# Nanobody design against an AsnC/Lrp ligand-binding domain protein

The target was a transcription regulator AsnC/Lrp ligand binding domain-containing protein from candidate division MSBL1, and the sequence used may represent one domain of it.

Target sequence: MLAEALILVIADVGSMRNVFEEIESLPMMREASMLAGFYDIMAIGESDKWSEIMDTLIEKIRSIEGVKETTTHIFIE

The site combined a helical face, a strand and nearby loops, and presented both charged and nonpolar side chains. The binder was a nanobody (VHH) of 120 residues.

Starting sequence: DVQLVESGGGLVQPGGSLRLSCAASGFTFSIHKMGWFRQAPGKEREFIGSIDVSDGSTFYAVSEKGRFTISRDNSKNTLYLQMNSLRPEDTAVYYCAANVRRGYRSRKYWGQGTLVTVSS

Here is the predicted structure of the unmutated complex.
């Protein structure tokens, strides 16, 4: 069973590319993209365990210098 | 599509060394970064280090400094992990990963892994 989540990120002004590059390097990141609009970055994380996404991945993203806010969404089957 | 195949795993005694290989095939010219990860049973995947394809620069997780070396053969699209002074806690499945970048999108591809067992 594979857990997946969509994480939307708002970054500080001037930090978007650095934040994107740090996100794409994270072990649980399947996909990442820079966006235009209210959110700056979209990421799709995946793991064998929901606890790894919720307790580890989200905290690693929030700890990146330049991250202002994150919003996590779980996909509906 | 990019395919990654790891090899070189096996059983080794504490203090020993192993060299892992990861062969990349497919649309390899879109790869901008390659890296090594490992996963022990019941644990999350742990980042070991990575290499930037454009300039060959390497980055290592703090815990792995000095024992592990990442290199890449630029002519064969092959990534290497040299592991020295191995300890039982290094026992894990080792995975190669490649970041493929197209415009503003990045996607990570994984190999199937190679098992390294460090035991007496």
């Amino acid at each position: 069973m594979l857990a997946e989540a969509l994480i939307l990120v708002i970054a500080d002004v001037g930090s978007m590319r650095n934040v994107f590059e740090e996100i794409e390097s994270l072990p649980m990141m399947r996909e990442a993209s820079m966006l235009a609009g209210f959110y700056d970055i979209m990421a799709i994380g995946e793991s064998d365990k929901w606890s790894e996404i919720m307790d580890t991945l989200i905290e690693k993203i929030r700890s990146i210098e330049g991250v202002k806010e994150t919003t996590t969404h779980i996909f509906i089957e | 599509d990019v395919q990654l195949v790891e090899s070189g795993g096996g059983l080794v005694q504490p203090g020993g060394s192993l060299r892992l290989s990861c062969a990349a095939s497919g649309f390899t010219f879109s790869i901008h970064k390659m890296g090594w990860f490992r996963q022990a049973p019941g644990k999350e995947r742990e980042f070991i280090g990575s290499i930037d394809v454009s300039d060959g620069s390497t980055f290592y997780a703090v815990s792995e400094k000095g024992r592990f070396t990442i290199s890449r053969d630029n002519s064969k699209n092959t990534l290497y992990l040299q592991m020295n002074s191995l300890r039982p806690e290094d026992t894990a499945v080792y995975y190669c990963a490649a970041n493929v970048r197209r415009g503003y999108r990045s996607r990570k591809y994984w190999g199937q892994g190679t098992l390294v067992t460090v035991s007496s």

Numbering runs sequentially along each chain rather than by an antibody scheme. The effect of each swap was judged from a prediction of the complex, so structures and outcomes alike were computed, not measured. A script chose the swaps and applied them to the running best, initially the starting design, which could not be placed reliably on the target.

## CDR3 and the neighbouring CDR1

Step 1 combined Y104F and K108W in CDR3 and was predicted to be harmful. The swaps removed a hydroxyl and exchanged a positive charge for a large ring. Neither design had a dependable pose, so contacts could not explain the loss, and the starting design was kept.

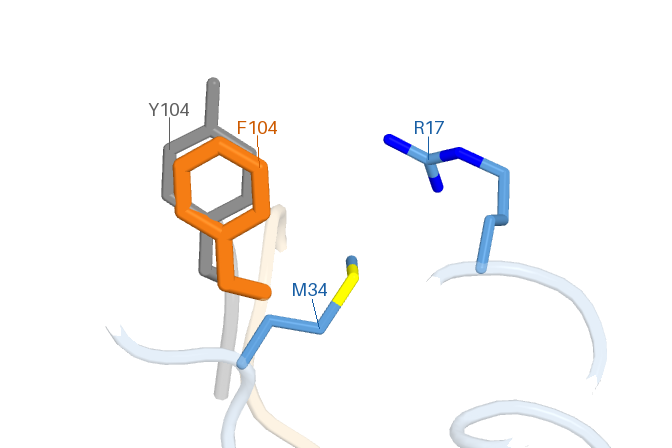
Y104F is shown with target R17 and M34, with the old side chain in gray, the new one in orange and target residues in blue. Throughout, dashed lines are the polar contacts of just the one model drawn; the text follows the consensus of the predictions, so the two can differ.

Step 2 paired H32K in CDR1 with S106F in CDR3, and predicted affinity was essentially unchanged. With the added charge and aromatic ring, the binder's placement remained uncertain. Neither swap was carried forward.

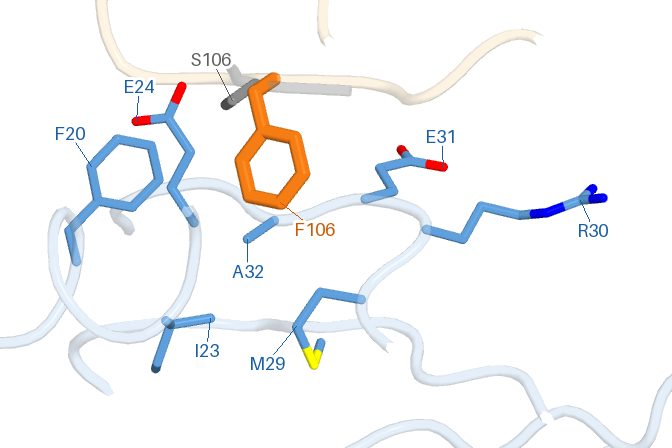
S106F is shown with target F20, I23, E24 and M29 to A32.

In step 3, the CDR3 swaps N99S and R101S were predicted to weaken binding. Both shortened a side chain, and one also removed a charge, but no reliable pose was available to reveal the cause. Both were discarded.

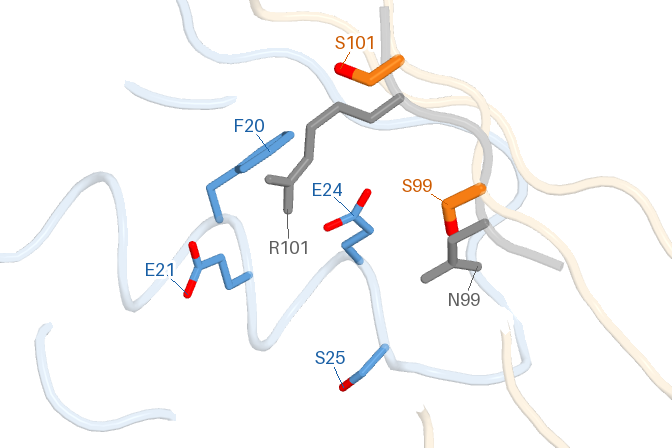
N99S and R101S are shown with target F20, E21, E24 and S25.

Step 4 tried N99M alone, which was predicted to be harmless but no improvement. The methionine, a flexible nonpolar replacement for a short amide, lay against E24 on the target helix. That contact brought no evident advantage, and the starting design remained the running best.

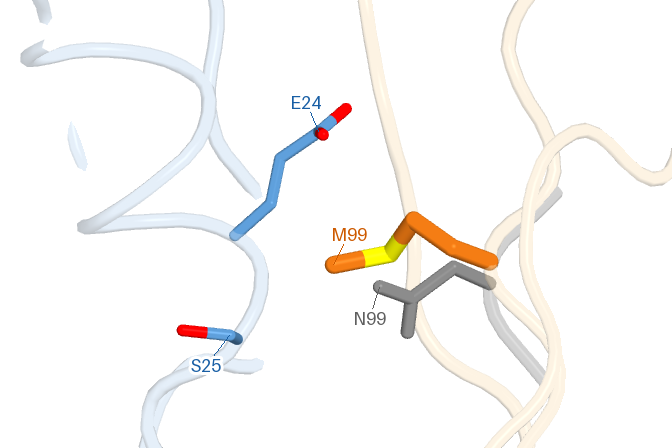
N99M is shown with target E24 and S25.

Step 5 tried S106F alone and gave a predicted gain. The binder now had a defined pose, with the ring lying among target F20, I23, E24, M29, E31 and A32, and the backbone at 106 hydrogen-bonded to that of target A32. The ring probably helped by covering partly nonpolar surface between helix and strand, a benefit that H32K had apparently offset in step 2. This variant became the running best.

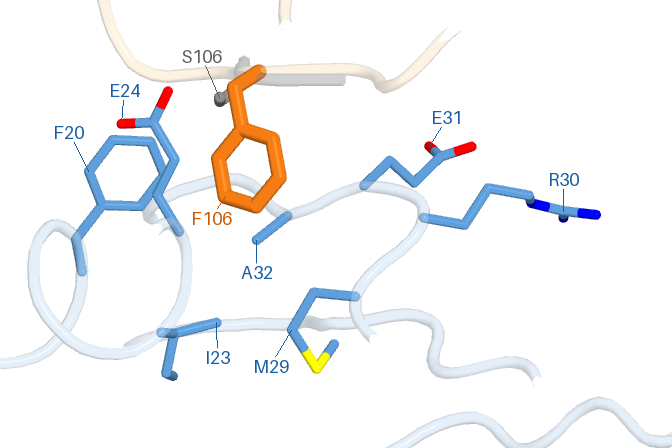
S106F is shown with target F20, I23, E24, M29, E31 and A32.

## Positions facing the target helix and adjoining loop

Step 6 introduced K33W in CDR1 and N99M in CDR3, and predicted affinity decreased sharply. In the running best, binder K33 had no consistent partner on the target and N99 only grazed target E24. Such sparse contacts did not explain why the variant lost its defined pose, and the pair was dropped.

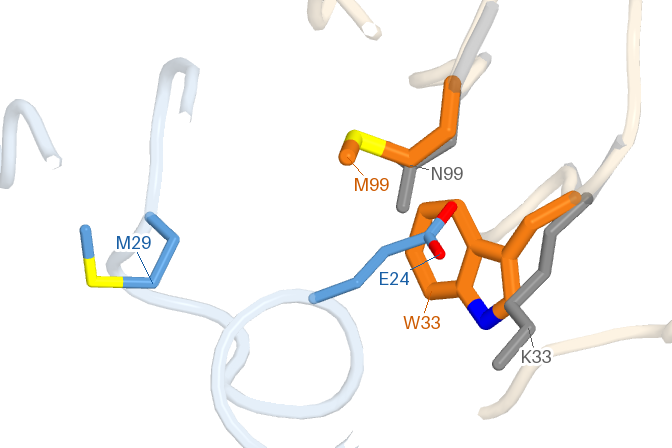
K33W and N99M are overlaid on the earlier pose with target E24 and M29.

Step 7 introduced H32R and K33W, both in CDR1, and predicted affinity increased sharply. Binder R32 rested against target E24, which the histidine had scarcely reached, and W33 lay against target S25 and P27. Arginine offers length and a positive charge near a glutamate, while tryptophan offers a flat face well suited to proline, so either swap could have contributed.

Elsewhere, binder N99 gained a hydrogen bond to the backbone of target E24, and framework E44 shifted its packing from target E52 to D48. Binder Q39 lost its hydrogen bond to target D48, and R107 its packing against target E31. Both swaps joined S106F in the running best.

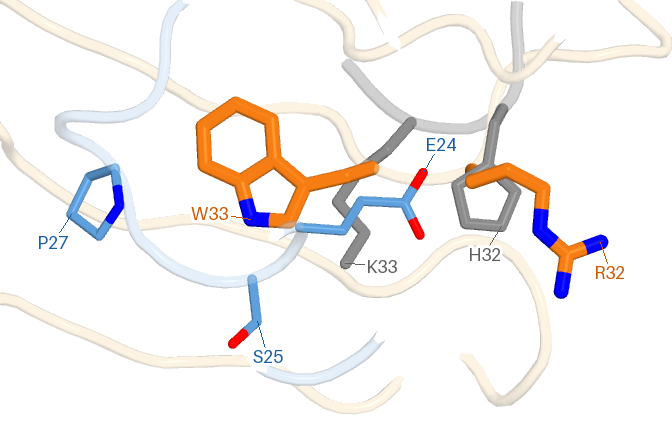
H32R and K33W are shown with target E24, S25 and P27.

Step 8 applied N99M to this background and produced a large predicted loss. The hydrogen bond from binder N99 to the backbone of target E24 gave way to an uncertain pose. Methionine cannot donate a side-chain hydrogen bond as asparagine does, which may have mattered here but not in step 4, when there was no settled interface to disturb. The result also made N99M the likelier cause of the loss in step 6. The asparagine was kept.

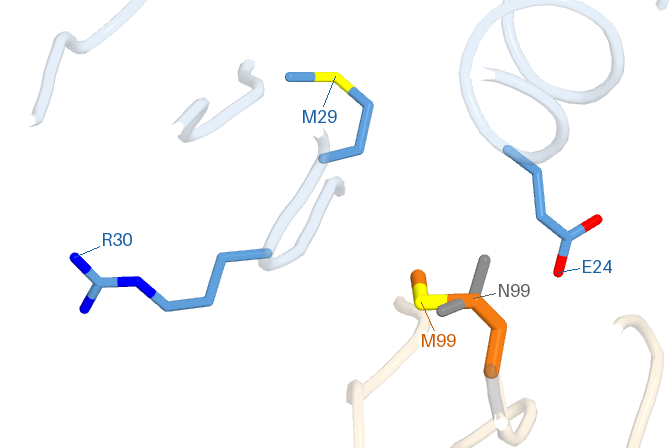
N99M is overlaid on the earlier pose with target E24, M29 and R30.

## Positions between the target helix and strand

In step 9, the CDR3 swaps R101Y and F106E were predicted to be very harmful. Binder R101 had formed a salt bridge with target E24 and leaned on target F20, although it lay near the like charge of target R17. F106 had covered the surface between helix and strand. The variant could not be placed reliably, perhaps because it both removed the salt bridge and set a negative charge near target E24 and E31. It was rejected.

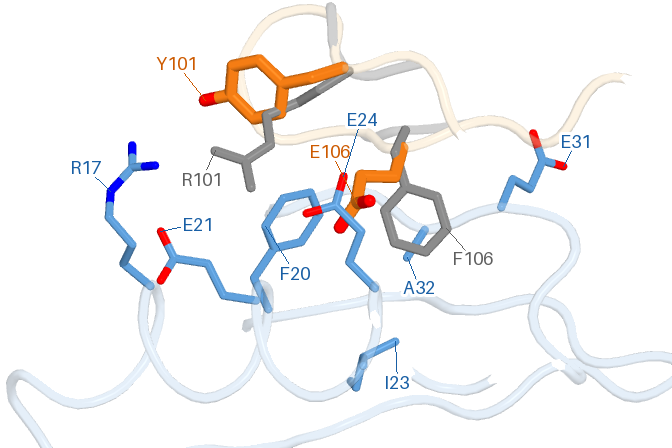
R101Y and F106E are overlaid on the earlier pose with target residues including R17, F20, E24 and E31.

Step 10 made R105A and F106L in CDR3, which were predicted to weaken binding greatly. Binder R105 had rested on target S33, whereas alanine only brushed target F20, A32 and S33. L106 kept the backbone bond to target A32 and still met F20 and E24, but no longer reached I23, M29 or E31. Thinner packing may have outweighed a new hydrogen bond from binder K108 to the backbone of target P27, and the separation of binder E44 from the like-charged target E52. Neither swap was retained.

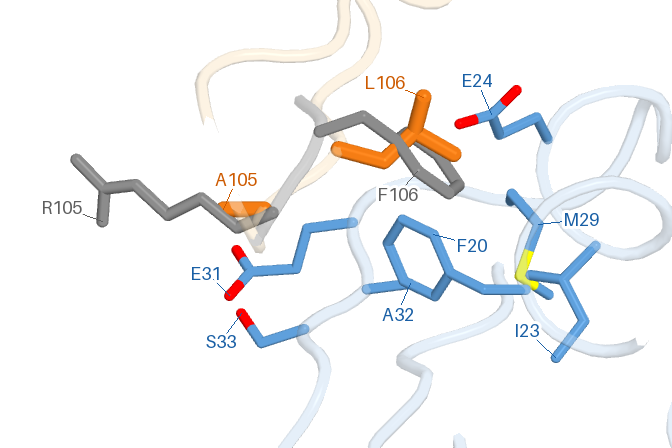
R105A and F106L are shown with target F20, I23, E24, M29 and E31 to S33.

Step 11 combined N99F and F106Y, and the predicted loss was large. Binder N99 and F106 had hydrogen-bonded to the target backbone at E24 and A32, respectively, but the variant had no dependable pose. Losing the amide fitted the pattern of step 8, although the added hydroxyl at 106 may also have been hard to accommodate. The running best stood.

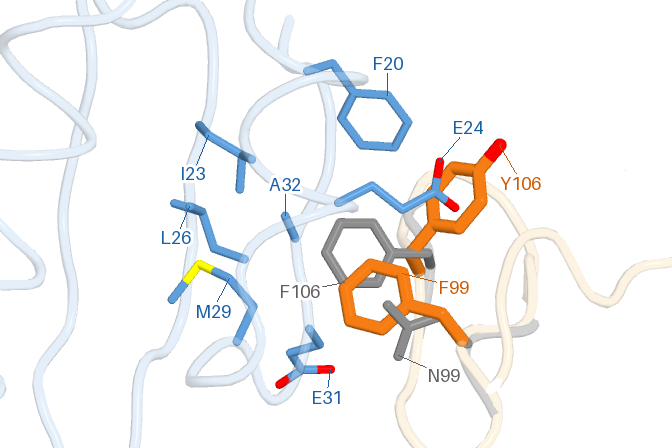
N99F and F106Y are overlaid on the earlier pose with target residues including F20, E24, L26, M29 and A32.

In step 12, the single CDR3 swap R107D decreased predicted affinity steeply. The arginine had made only glancing contact with target R30 and E31, yet with aspartate the binder's placement became uncertain. Repulsion from target E31 or a change in loop shape was possible, but the contacts did not account for so large an effect. R107 was kept.

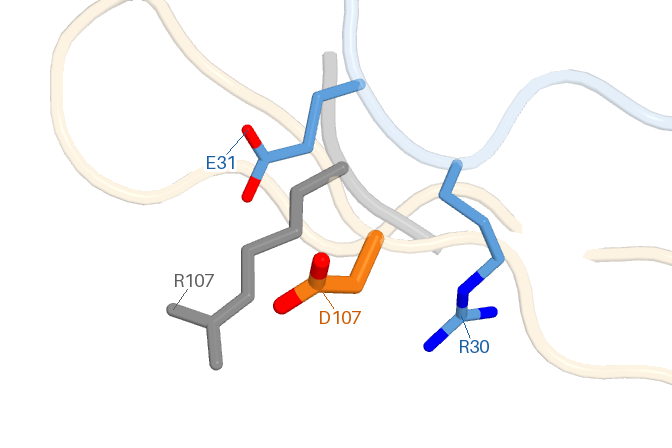
R107D is shown with target R30 and E31.

Step 13 paired S30R in CDR1 with the reversion F106S and was predicted to strengthen binding. Binder position 30 had no lasting target contact with either side chain. S106 gave up most of the ring's packing, but hydrogen-bonded to target E24, still lay against it, and kept the backbone bond to target A32.

Binder N99 gained a hydrogen bond to the backbone of target L26 and contact with M29, while framework F47 met target M28. Binder F37 left target P27, and E44 lost both a salt bridge with target K49 and its proximity to target E52. With the CDR1 contacts in place, the smaller residue may have let the interface settle differently, though the effects of the two swaps were not separated. Both entered the running best.

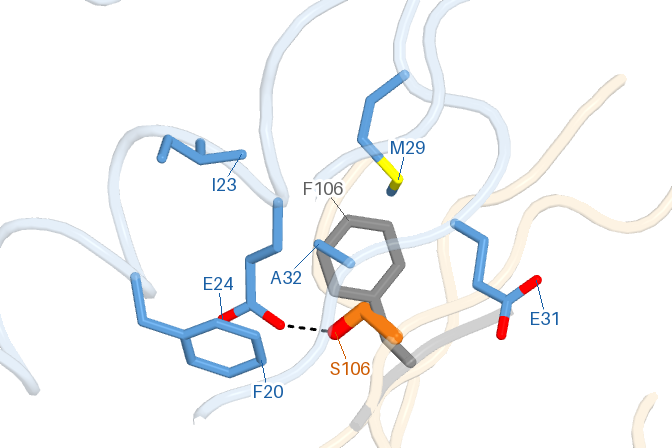
F106S is shown with target F20, I23, E24, M29, E31 and A32.

## CDR3 along the target strand

Step 14 made S106F and K108W and was predicted to be strongly harmful. Binder K108 had hydrogen-bonded to the backbone of target P27 and M29, and had lain against target R30, pairing with it backbone to backbone. The swaps replaced this lysine and the serine bonded to target E24 with bulky rings, and the pose became unreliable. Crowding or lost hydrogen bonds at either position could have been responsible, and both swaps were dropped.

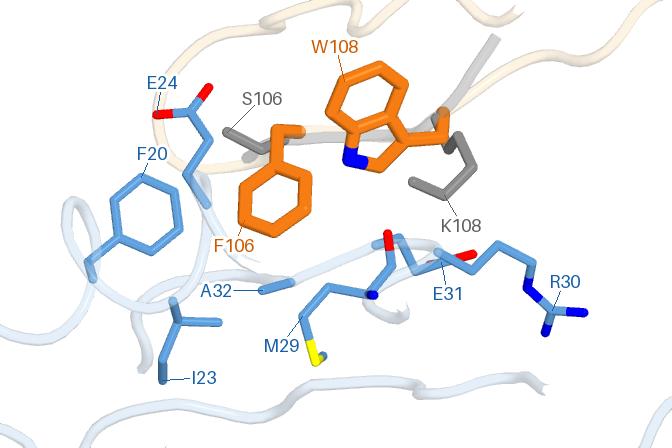
S106F and K108W are shown with target F20, I23, E24 and M29 to A32.

Step 15 tested S106K, which brought a large predicted loss. Serine had bonded to target E24 and A32, whereas the lysine variant had no settled placement. Despite the nearby glutamates, a long charged chain probably fitted poorly into a partly nonpolar space that had accepted the neutral serine and phenylalanine. S106 stayed.

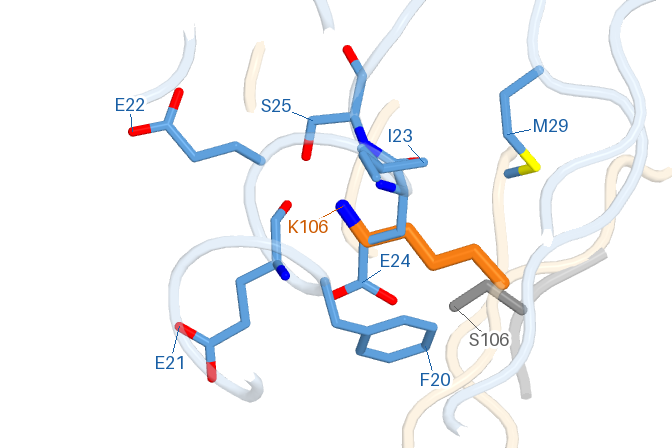
S106K is overlaid on the earlier pose with target F20 to S25 and M29.

In step 16, Y104M in CDR3 was predicted to be harmless, with no clear gain. Methionine lay against target M34 and paired with its backbone just as tyrosine had, suggesting that this contact did not require an aromatic ring. The running best was unchanged.

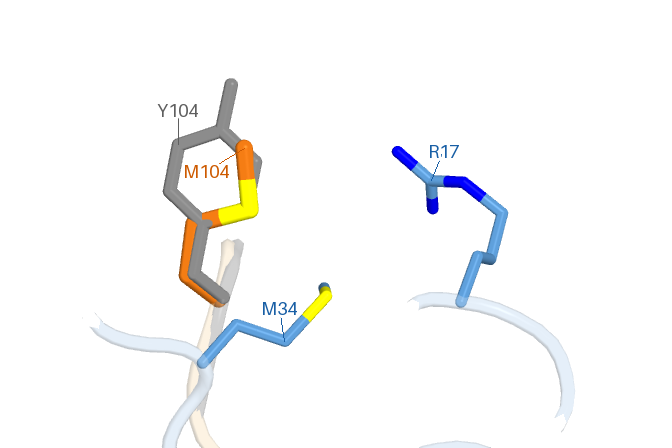
Y104M is shown with target R17 and M34.

## The interface as a whole

The best design overall came from step 13, and its predicted binding was far stronger than that of the start, with a confidently modelled interface. It differed from the start only by S30R, H32R and K33W, since position 106 had returned to serine.

Final sequence: DVQLVESGGGLVQPGGSLRLSCAASGFTFRIRWMGWFRQAPGKEREFIGSIDVSDGSTFYAVSEKGRFTISRDNSKNTLYLQMNSLRPEDTAVYYCAANVRRGYRSRKYWGQGTLVTVSS

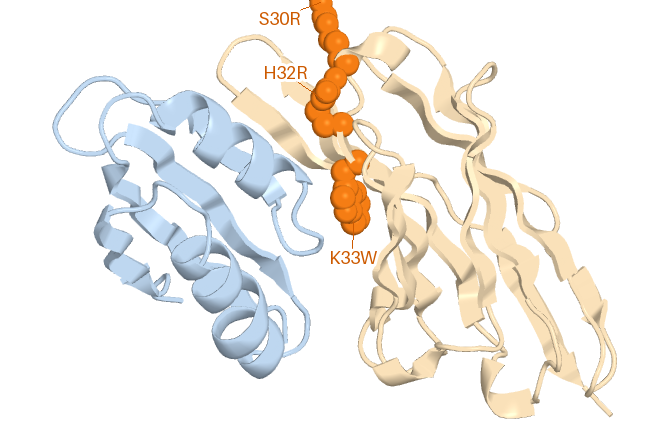
The whole final complex is shown with the target in pale blue, the binder in pale orange and side chains that differ from the start as orange spheres.

The predictions favored a CDR3 that paired with the target strand, with the backbone at binder positions 104, 106 and 108 bonded to target M34, A32 and R30. They also favored arginines facing the target's glutamates: binder R101 formed salt bridges with E21 and E24, R105 bridged to E31, and R32 lay against E24. The binder aromatics W33, F47 and F59 gathered around target P27, and framework E44 and R45 met the target loop at D48. Several of these residues were never varied alone, so their roles rested mainly on the modelled contacts.

Among the side chains compared, the predictions favored asparagine at binder position 99, where it bonded to the target backbone, and accepted tyrosine or methionine at 104. At 106 they favored a neutral residue: phenylalanine before the CDR1 contacts formed, and serine, together with S30R, afterwards. Once the interface was established, they argued against methionine at 99, lysine at 106 and aspartate at 107 and, less directly, against giving up the basic residues at 101, 105 and 108.